Interviewer: The target is bacterial large ribosomal subunit protein uL10: MPLNLEQKQAVVAEVAEVAANAFSVVAAEYRGLTVVEMTELRQQARESGVYLRVVKNTLVRKAVENTDFECIQDALLGPLIVAFSMEDPGCAARLVKTFSKDHAKLETKFVSVSGQLLEASELERLSKLPTKDQAISMLMSVMKAPVEKFVRTLAEPHAKLVRTVDAVRVQKQAA

The starting minibinder is: GLRRELEAAAKRFLARAERAFEEFEELERRGGSEEEAERIYREVRREEKRLFNALIRYKAALESQ

The predicted pose of the binder on its target:
């Protein structure tokens, strides 16, 4: 179904906020996947901390302006599904790699991390990037910091954001 | 080296996150804006991304030895 202007603006805003906060992105060709396969992929993305969406390339180009993913604008060619890693830098790559093993129609076109556009061949390497738990373990050896503080600090800023936004909204409604 | 860079990135992230917790509490107290809260969060995420980038470089160097 085609989007009207208001819907397009909402999509751009949503993807832009995701892109501002994501660790990495994987873009893949998805044509040939069945509705059942797409539903399964979306479910696995939710479970893996991955923001997954089929979005027109023109909207994605606008959304990634002034983000670490601006580098991908010229690589957005053909119909693509985008997967943004939100929990750790490798989660989108792990999702797409694993799903592609059983679903050949999901074909990686490019990846991006650290402001750099990378070829599809880098998917394997990104899939092996540290998980959140692995990162904590490595940092403990370097910093000798208490585990509890580091775990909390990695998780709590998002929770505090949600609480603060709710508080501000309540105050606005009362005004 | 890369170990020192990683340690420095971790310290920066922890410091920025601790400051952000105080800023969020102030926004709740004085009734700041959603945009202000989102900016604070993005700054914490930027430091978190820098930390993971330093970790990635450190891990890659260990594997190449």
């Amino acid at each position: 179904m085609p989007l009207n202007l208001e819907q397009k603006q909402a999509v751009v805003a949503e993807v832009a906020e995701v892109a501002a906060n994501a660790f990495s992105v994987v873009a893949a060709e998805y044509r040939g996947l069945t509705v059942v396969e797409m539903t399964e992929l979306r479910q696995q993305a939710r479970e893996s901390g991955v923001y997954l969406r089929v979005v027109k390339n023109t909207l994605v180009r606008k959304a990634v302006e002034n983000t670490d993913f601006e580098c991908i604008q010229d690589a957005l060619l053909g119909p693509l599904i985008v997967a943004f890693s939100m929990e750790d830098p490798g989660c989108a790559a792990r999702l797409v790699k694993t799903f592609s093993k059983d679903h050949a129609k999901l074909e990686t076109k490019f990846v991006s991390v650290s402001g750099q556009l990378l070829e599809a061949s880098e998917l394997e390497r990104l899939s092996k990037l540290p998980t959140k738990d692995q990162a904590i373990s490595m940092l403990m050896s370097v910093m000798k910091a208490p585990v509890e503080k580091f775990v909390r600090t990695l998780a709590e800023p998002h929770a505090k954001l949600v609480r603060t936004v709710d508080a501000v909204r309540v105050q606005k409604q009362a005004a | 080296g890369l170990r020192r860079e990683l340690e420095a990135a971790a310290k920066r992230f922890l410091a920025r996150a601790e400051r952000a917790f105080e800023e969020f509490e102030e926004l709740e107290r004085r009734g700041g804006s959603e945009e202000e809260a989102e900016r604070i969060y993005r700054e914490v995420r930027r430091e978190e991304k820098r930390l993971f980038n330093a970790l990635i470089r450190y891990k890659a160097a260990l594997e190449s030895q």

Designer: Every structure and outcome here is a computed prediction, untested by experiment.

Interviewer: In the binder, Glu7 touches target Val142, while Arg45 rests on target Phe23 and hydrogen-bonds to the Asn21 and Met86 backbones. Is binding better after E7L+R45L, or not?

Designer: It's predicted to be far worse. No reliable pose emerges, so losing those hydrogen bonds is only a possible cause.

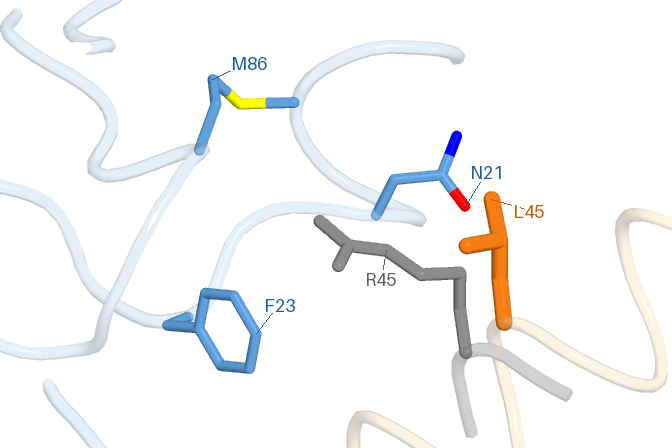
R45L beside target Asn21, Phe23 and Met86, with the old side chain gray, the new orange and target residues blue. These views use one predicted model apiece and draw its polar contacts as dashes; the description keeps to bonds found in a majority of the models.

Interviewer: Binder Phe21 touches target Glu156, Pro157 and Lys160; Tyr41 touches target Asn21, Pro157, His158 and Leu161. Does F21D+Y41F reduce affinity?

Designer: No, predicted affinity increases, making this the current lead. Asp21 forms a salt bridge with Lys160, and Phe41 keeps the tyrosine's contacts without its hydroxyl. Either swap could be responsible.

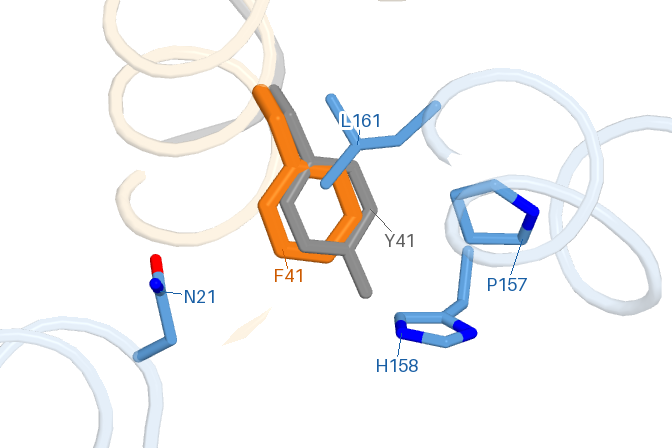
Y41F beside target Asn21, Pro157, His158 and Leu161.

Interviewer: Binder Leu14 lies against target Phe150 and Thr153. Lys49 meets target Phe23, pairs with Asp68 and hydrogen-bonds to the Ala20 and Ala22 backbones. Does L14W+K49I gain or lose affinity?

Designer: Neither, as modelled, so the lead stays. Ile49 keeps only Phe23, while Trp14 adds target Met143 and Ala145. Either the lysine's polar contacts are dispensable or the tryptophan compensates.

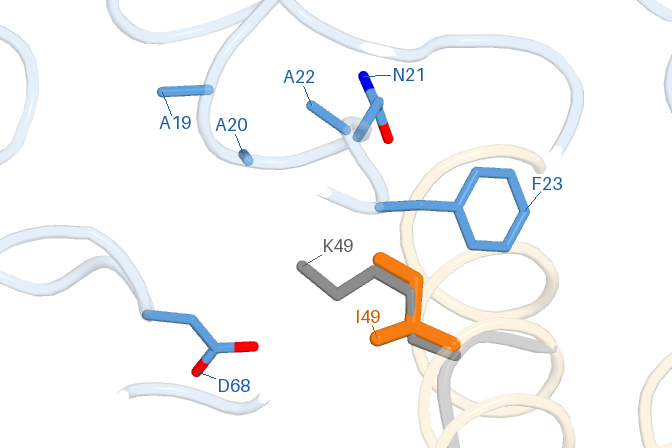
K49I beside target Ala20, Ala22, Phe23 and Asp68.

Interviewer: Binder Asp21 pairs with target Lys160, and Glu38 sits near target Glu17. Is binding better after D21K+E38R?

Designer: Better, yes, in the prediction, and this becomes the current lead. Arg38 lies against Glu17, plausibly relieving repulsion between acids, though target Arg169 is close. Lys21 only grazes Lys160, so that salt bridge seems unnecessary.

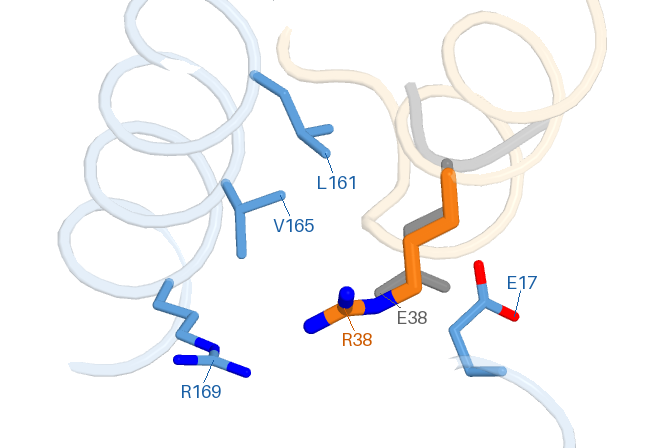
E38R beside target Glu17 and Arg169.

Interviewer: Binder Glu7 brushes target Val142 and Met143, and Tyr58 rests on Val142. Does E7A+Y58R reduce affinity?

Designer: No, predicted affinity seems steady, and the lead is unchanged. Both new residues only skim Val142, suggesting these positions contribute little.

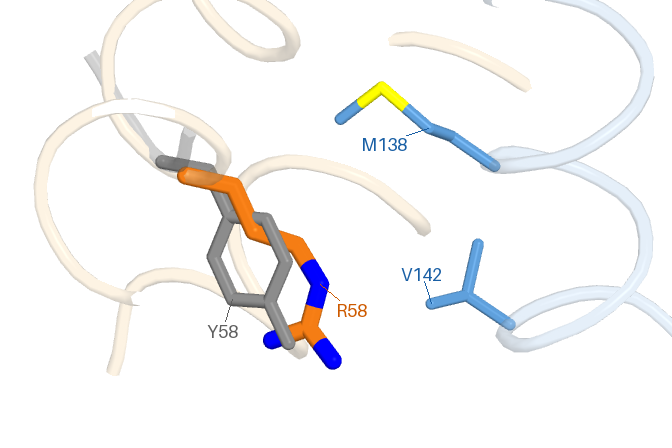
Y58R beside target Met138 and Val142.

Interviewer: Binder Phe41 sits among target Asn21, Pro157, His158 and Leu161, and Ile56 touches target Leu129. Explain whether F41I+I56F gains or loses affinity.

Designer: It loses a lot of predicted affinity. Phe56 retains Leu129, but Ile41 reaches only Leu161, and binder Glu28 loses hydrogen bonds to target Thr164 and Gln171. Branched isoleucine probably cannot fill the ring's space.

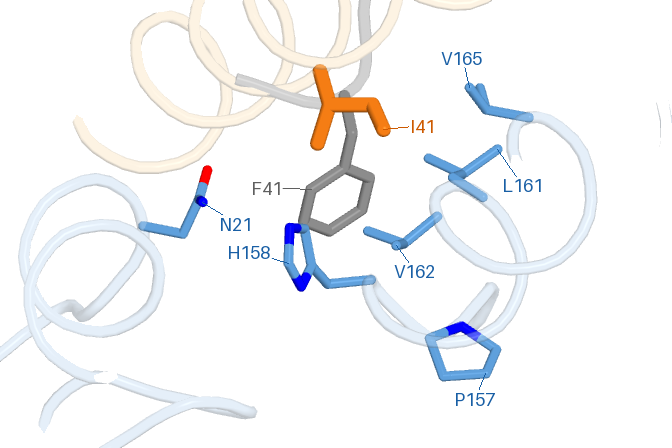
F41I beside target Asn21, Pro157, His158 and Leu161.

Interviewer: Binder Ala37 grazes target Val165, Arg38 meets target Glu17, and Leu51 contacts target Leu139 and Phe150. Is binding better after A37V+R38N+L51G?

Designer: No, it's computed to be far worse. Val37 presses against Val165 and Asn38 keeps Glu17, but Gly51 makes no lasting contact. Glycine removes hydrophobic packing and may loosen the helix, though the other swaps could contribute.

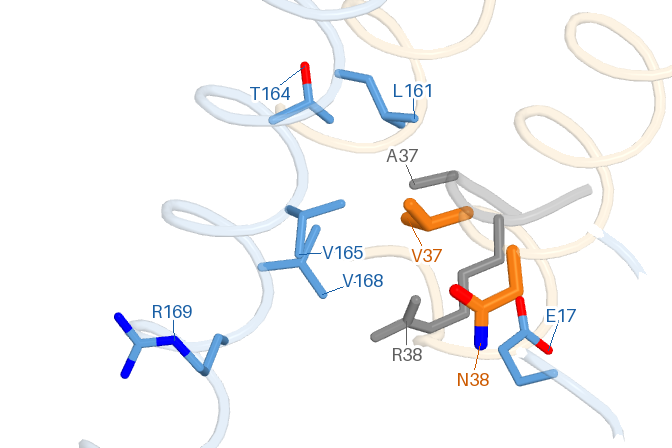
R38N and A37V beside target Glu17, Val165 and Arg169.

Interviewer: Binder Phe24 covers target Lys160, Leu161 and Thr164, Leu51 meets target Leu139 and Phe150, and Asn53 hydrogen-bonds to target Ser114. Does F24H+L51K+N53Y reduce affinity?

Designer: Yes, predicted affinity decreases. Tyr53 bonds to target Phe23's backbone, but His24 and Lys51 largely disengage. Losing two hydrophobic side chains probably outweighs that bond.

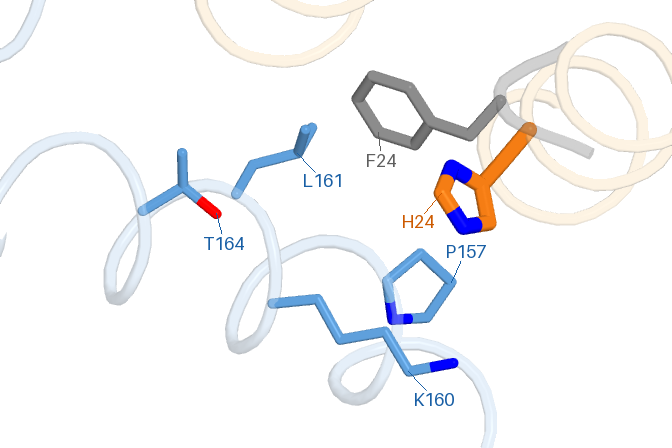
F24H beside target Lys160, Leu161 and Thr164.

Interviewer: The binder's loop residue Gly32 skims target Val168, and Arg45 bonds to the target backbone at Asn21 and Met86. Does G32I+R45T gain or lose affinity?

Designer: It loses heavily in the prediction. Ile32 settles against Val168, but Thr45 reaches only Asn21, and binder Glu28 loses its hydrogen bonds. Threonine seems too short to replace arginine.

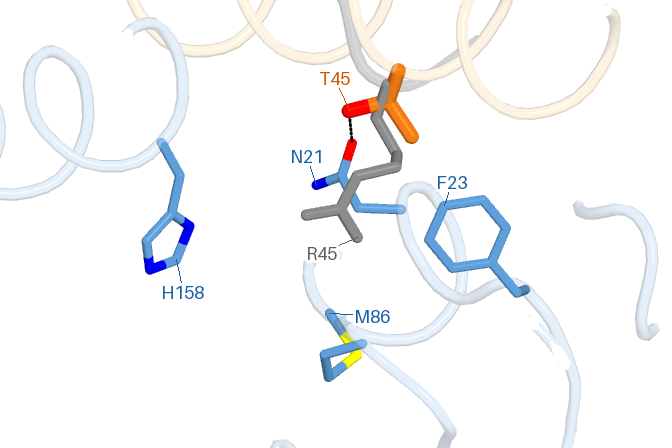
R45T beside target Asn21, Phe23 and Met86.

Interviewer: Binder Leu14 touches target Phe150 and Thr153, while Glu34 and Lys49 pair with target Arg169 and Asp68, respectively. Is binding better after L14M+E34L+K49M?

Designer: No, it's predicted to be much worse. Met14 adds target Lys149 and Met49 lies against target Phe23, but both salt bridges vanish. Since an earlier variant tolerated losing Lys49, I suspect Leu34, which leaves the interface.

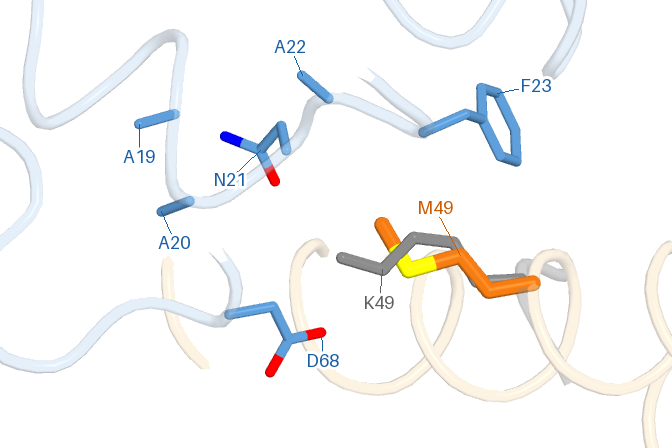
K49M beside target Ala22, Phe23 and Asp68.

Interviewer: Does E34A+K49W, replacing those same partners of target Arg169 and Asp68, reduce affinity?

Designer: Yes, modelled affinity falls sharply. Ala34 cannot pair with Arg169, Trp49 moves toward target Pro89 and Leu129, and binder Arg42 loses target Glu17. Lost charge pairing and added bulk may both matter.

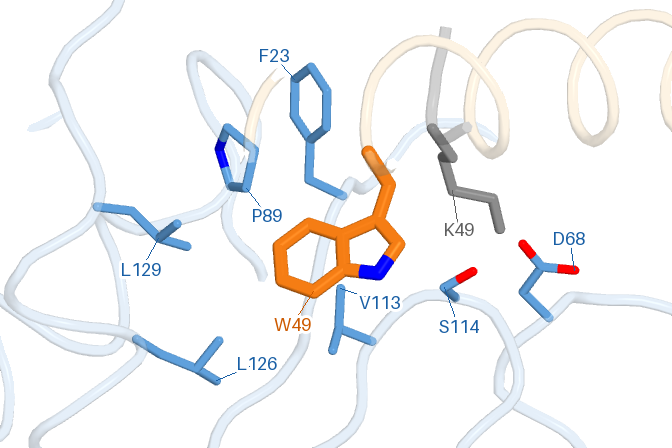
K49W beside target Asp68, Pro89, Val113 and Leu129.

Interviewer: Binder Glu7 grazes target Val142 and Met143; Arg42 pairs with target Glu17 and touches Ala20. Does E7D+R42L gain or lose affinity?

Designer: It's predicted to lose a great deal. Asp7 stays peripheral, and Leu42 keeps only Ala20. The missing salt bridge is the likelier cause, even though binder Arg38 now pairs with Glu17.

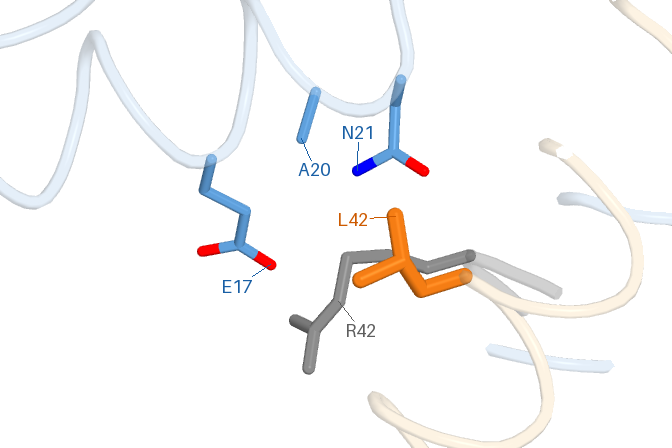
R42L beside target Glu17, Ala20 and Asn21.

Interviewer: Binder Leu14 contacts target Phe150 and Thr153, while Glu22 has no consistent partner. Is binding better after L14M+E22R?

Designer: Not better; it's about unchanged in the prediction, so neither swap is kept. Met14 adds target Lys149, apparently to little effect, and Arg22 stays uninvolved.

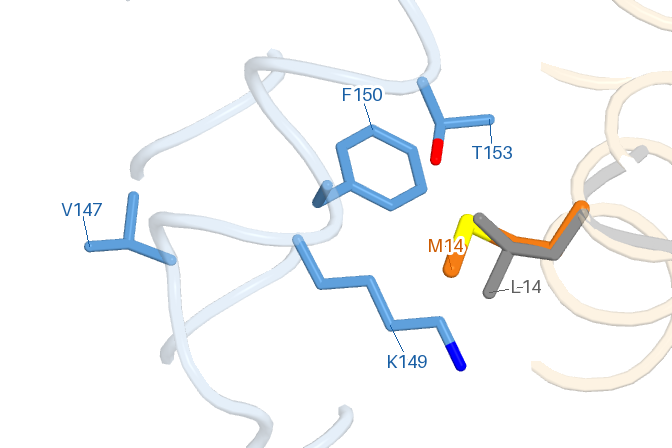
L14M beside target Lys149, Phe150 and Thr153.

Interviewer: Binder Ala17 brushes target Thr153, and Lys49 engages target Ala20, Ala22, Phe23 and Asp68. Does A17E+K49R reduce affinity?

Designer: Yes, computed affinity decreases. Arg49 keeps its salt bridge but loses the Ala22 hydrogen bond. The binder's new Glu17 approaches target Glu156, so repulsion may contribute too.

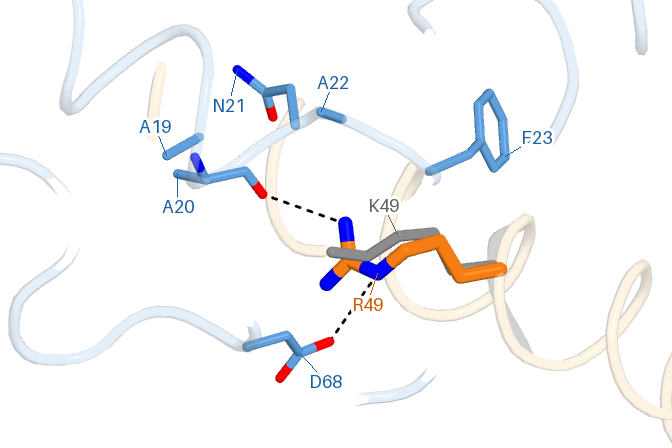
K49R beside target Ala20, Ala22, Phe23 and Asp68.

Interviewer: Binder Arg3 hydrogen-bonds to the target backbone at Val142, as Arg45 does at Asn21 and Met86. Does R3F+R45H gain or lose affinity?

Designer: A large loss is predicted, with no trustworthy pose to explain it. Like the other Arg45 replacements, it suggests that arginine's reach matters, though none isolates the position.

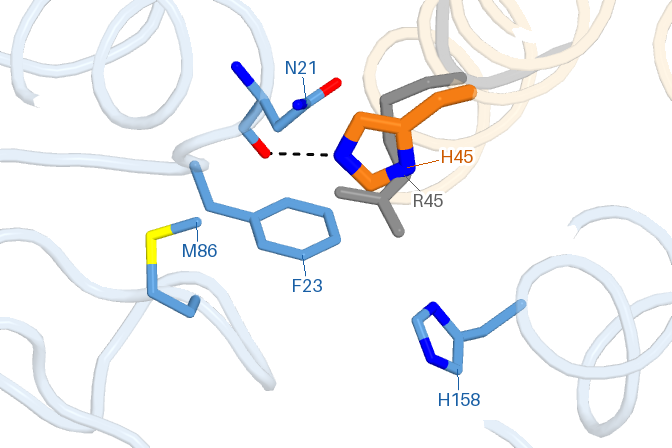
R45H beside target Asn21, Phe23 and Met86.

Interviewer: Binder Phe13 touches target Phe150, Thr153 and Leu154; Phe52 touches target Phe23, Asp88, Pro89, Lys132 and Ala135. Is binding better after F13L+F52H?

Designer: Not better; predicted binding is about the same, and the lead stays. Leu13 keeps only Leu154, and His52 keeps Phe23 and Pro89. The contacts don't explain why this costs so little.

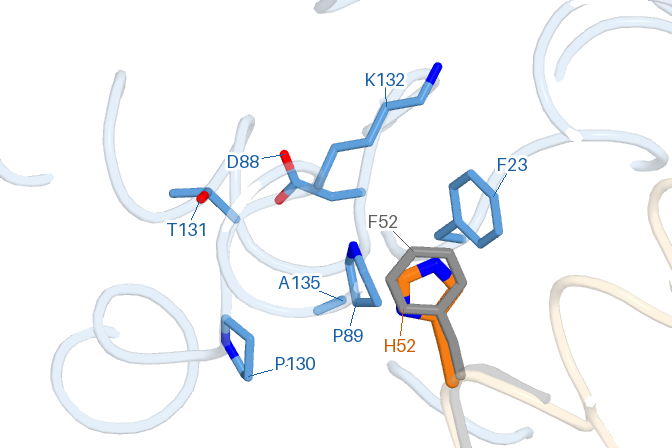
F52H beside target Phe23, Pro89, Lys132 and Ala135.

Interviewer: Binder Phe52 occupies that same patch, Leu14 meets target Phe150 and Thr153, and Glu43 has no stable contact. Does L14M+E43A+F52W reduce affinity?

Designer: No, predicted affinity increases, giving a new lead. Trp52 keeps the phenylalanine's contacts and adds target Pro130, while Met14 adds target Lys149. L14M looked neutral earlier, so the larger ring is a plausible cause, though Ala43, still outside the interface, might stabilize the helix.

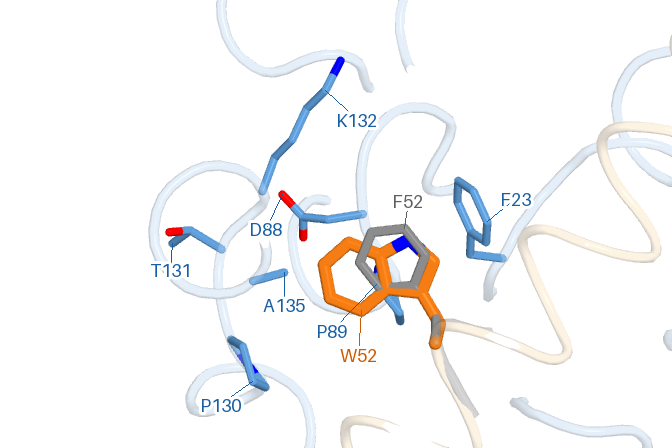
F52W beside target Phe23, Pro89, Pro130 and Ala135.

Interviewer: Which design is best overall?

Designer: The one carrying L14M+F21K+E38R+Y41F+E43A+F52W, which has a confidently modelled interface and is predicted to bind far better than the start: GLRRELEAAAKRFMARAERAKEEFEELERRGGSEEEARRIFRAVRREEKRLWNALIRYKAALESQ

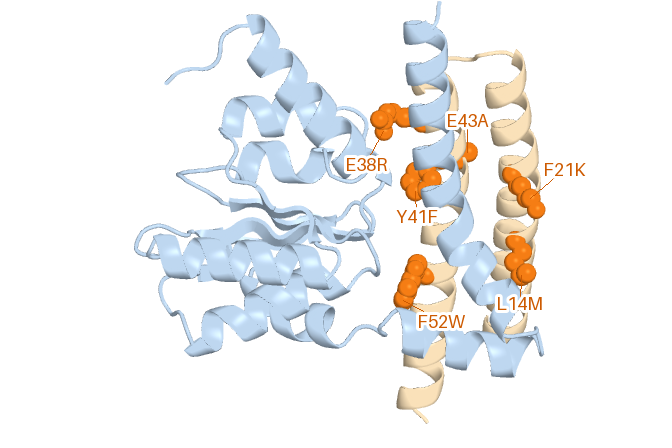
The final complex, with the target pale blue, the binder pale orange and changed side chains as orange spheres.

Interviewer: What does this target want from a binder?

Designer: The swaps came in groups, so individual roles are inferred. The predictions favor long, charged side chains on the binder's second helix: Arg45 for the target backbone at Asn21 and Met86, Arg42 for target Glu17, and Glu34 for target Arg169. They also favor hydrophobic packing, with binder Phe24 and Phe41 around target Leu161, Leu51 against target Leu139, and Trp52 spanning target Phe23 and Pro130.

Binder positions 13, 14 and 58 look more forgiving. The predictions argue against shortening those charged side chains, losing the ring at 41, putting glycine or lysine at 51, or placing acids at binder positions 17 and 38, where they face target glutamates.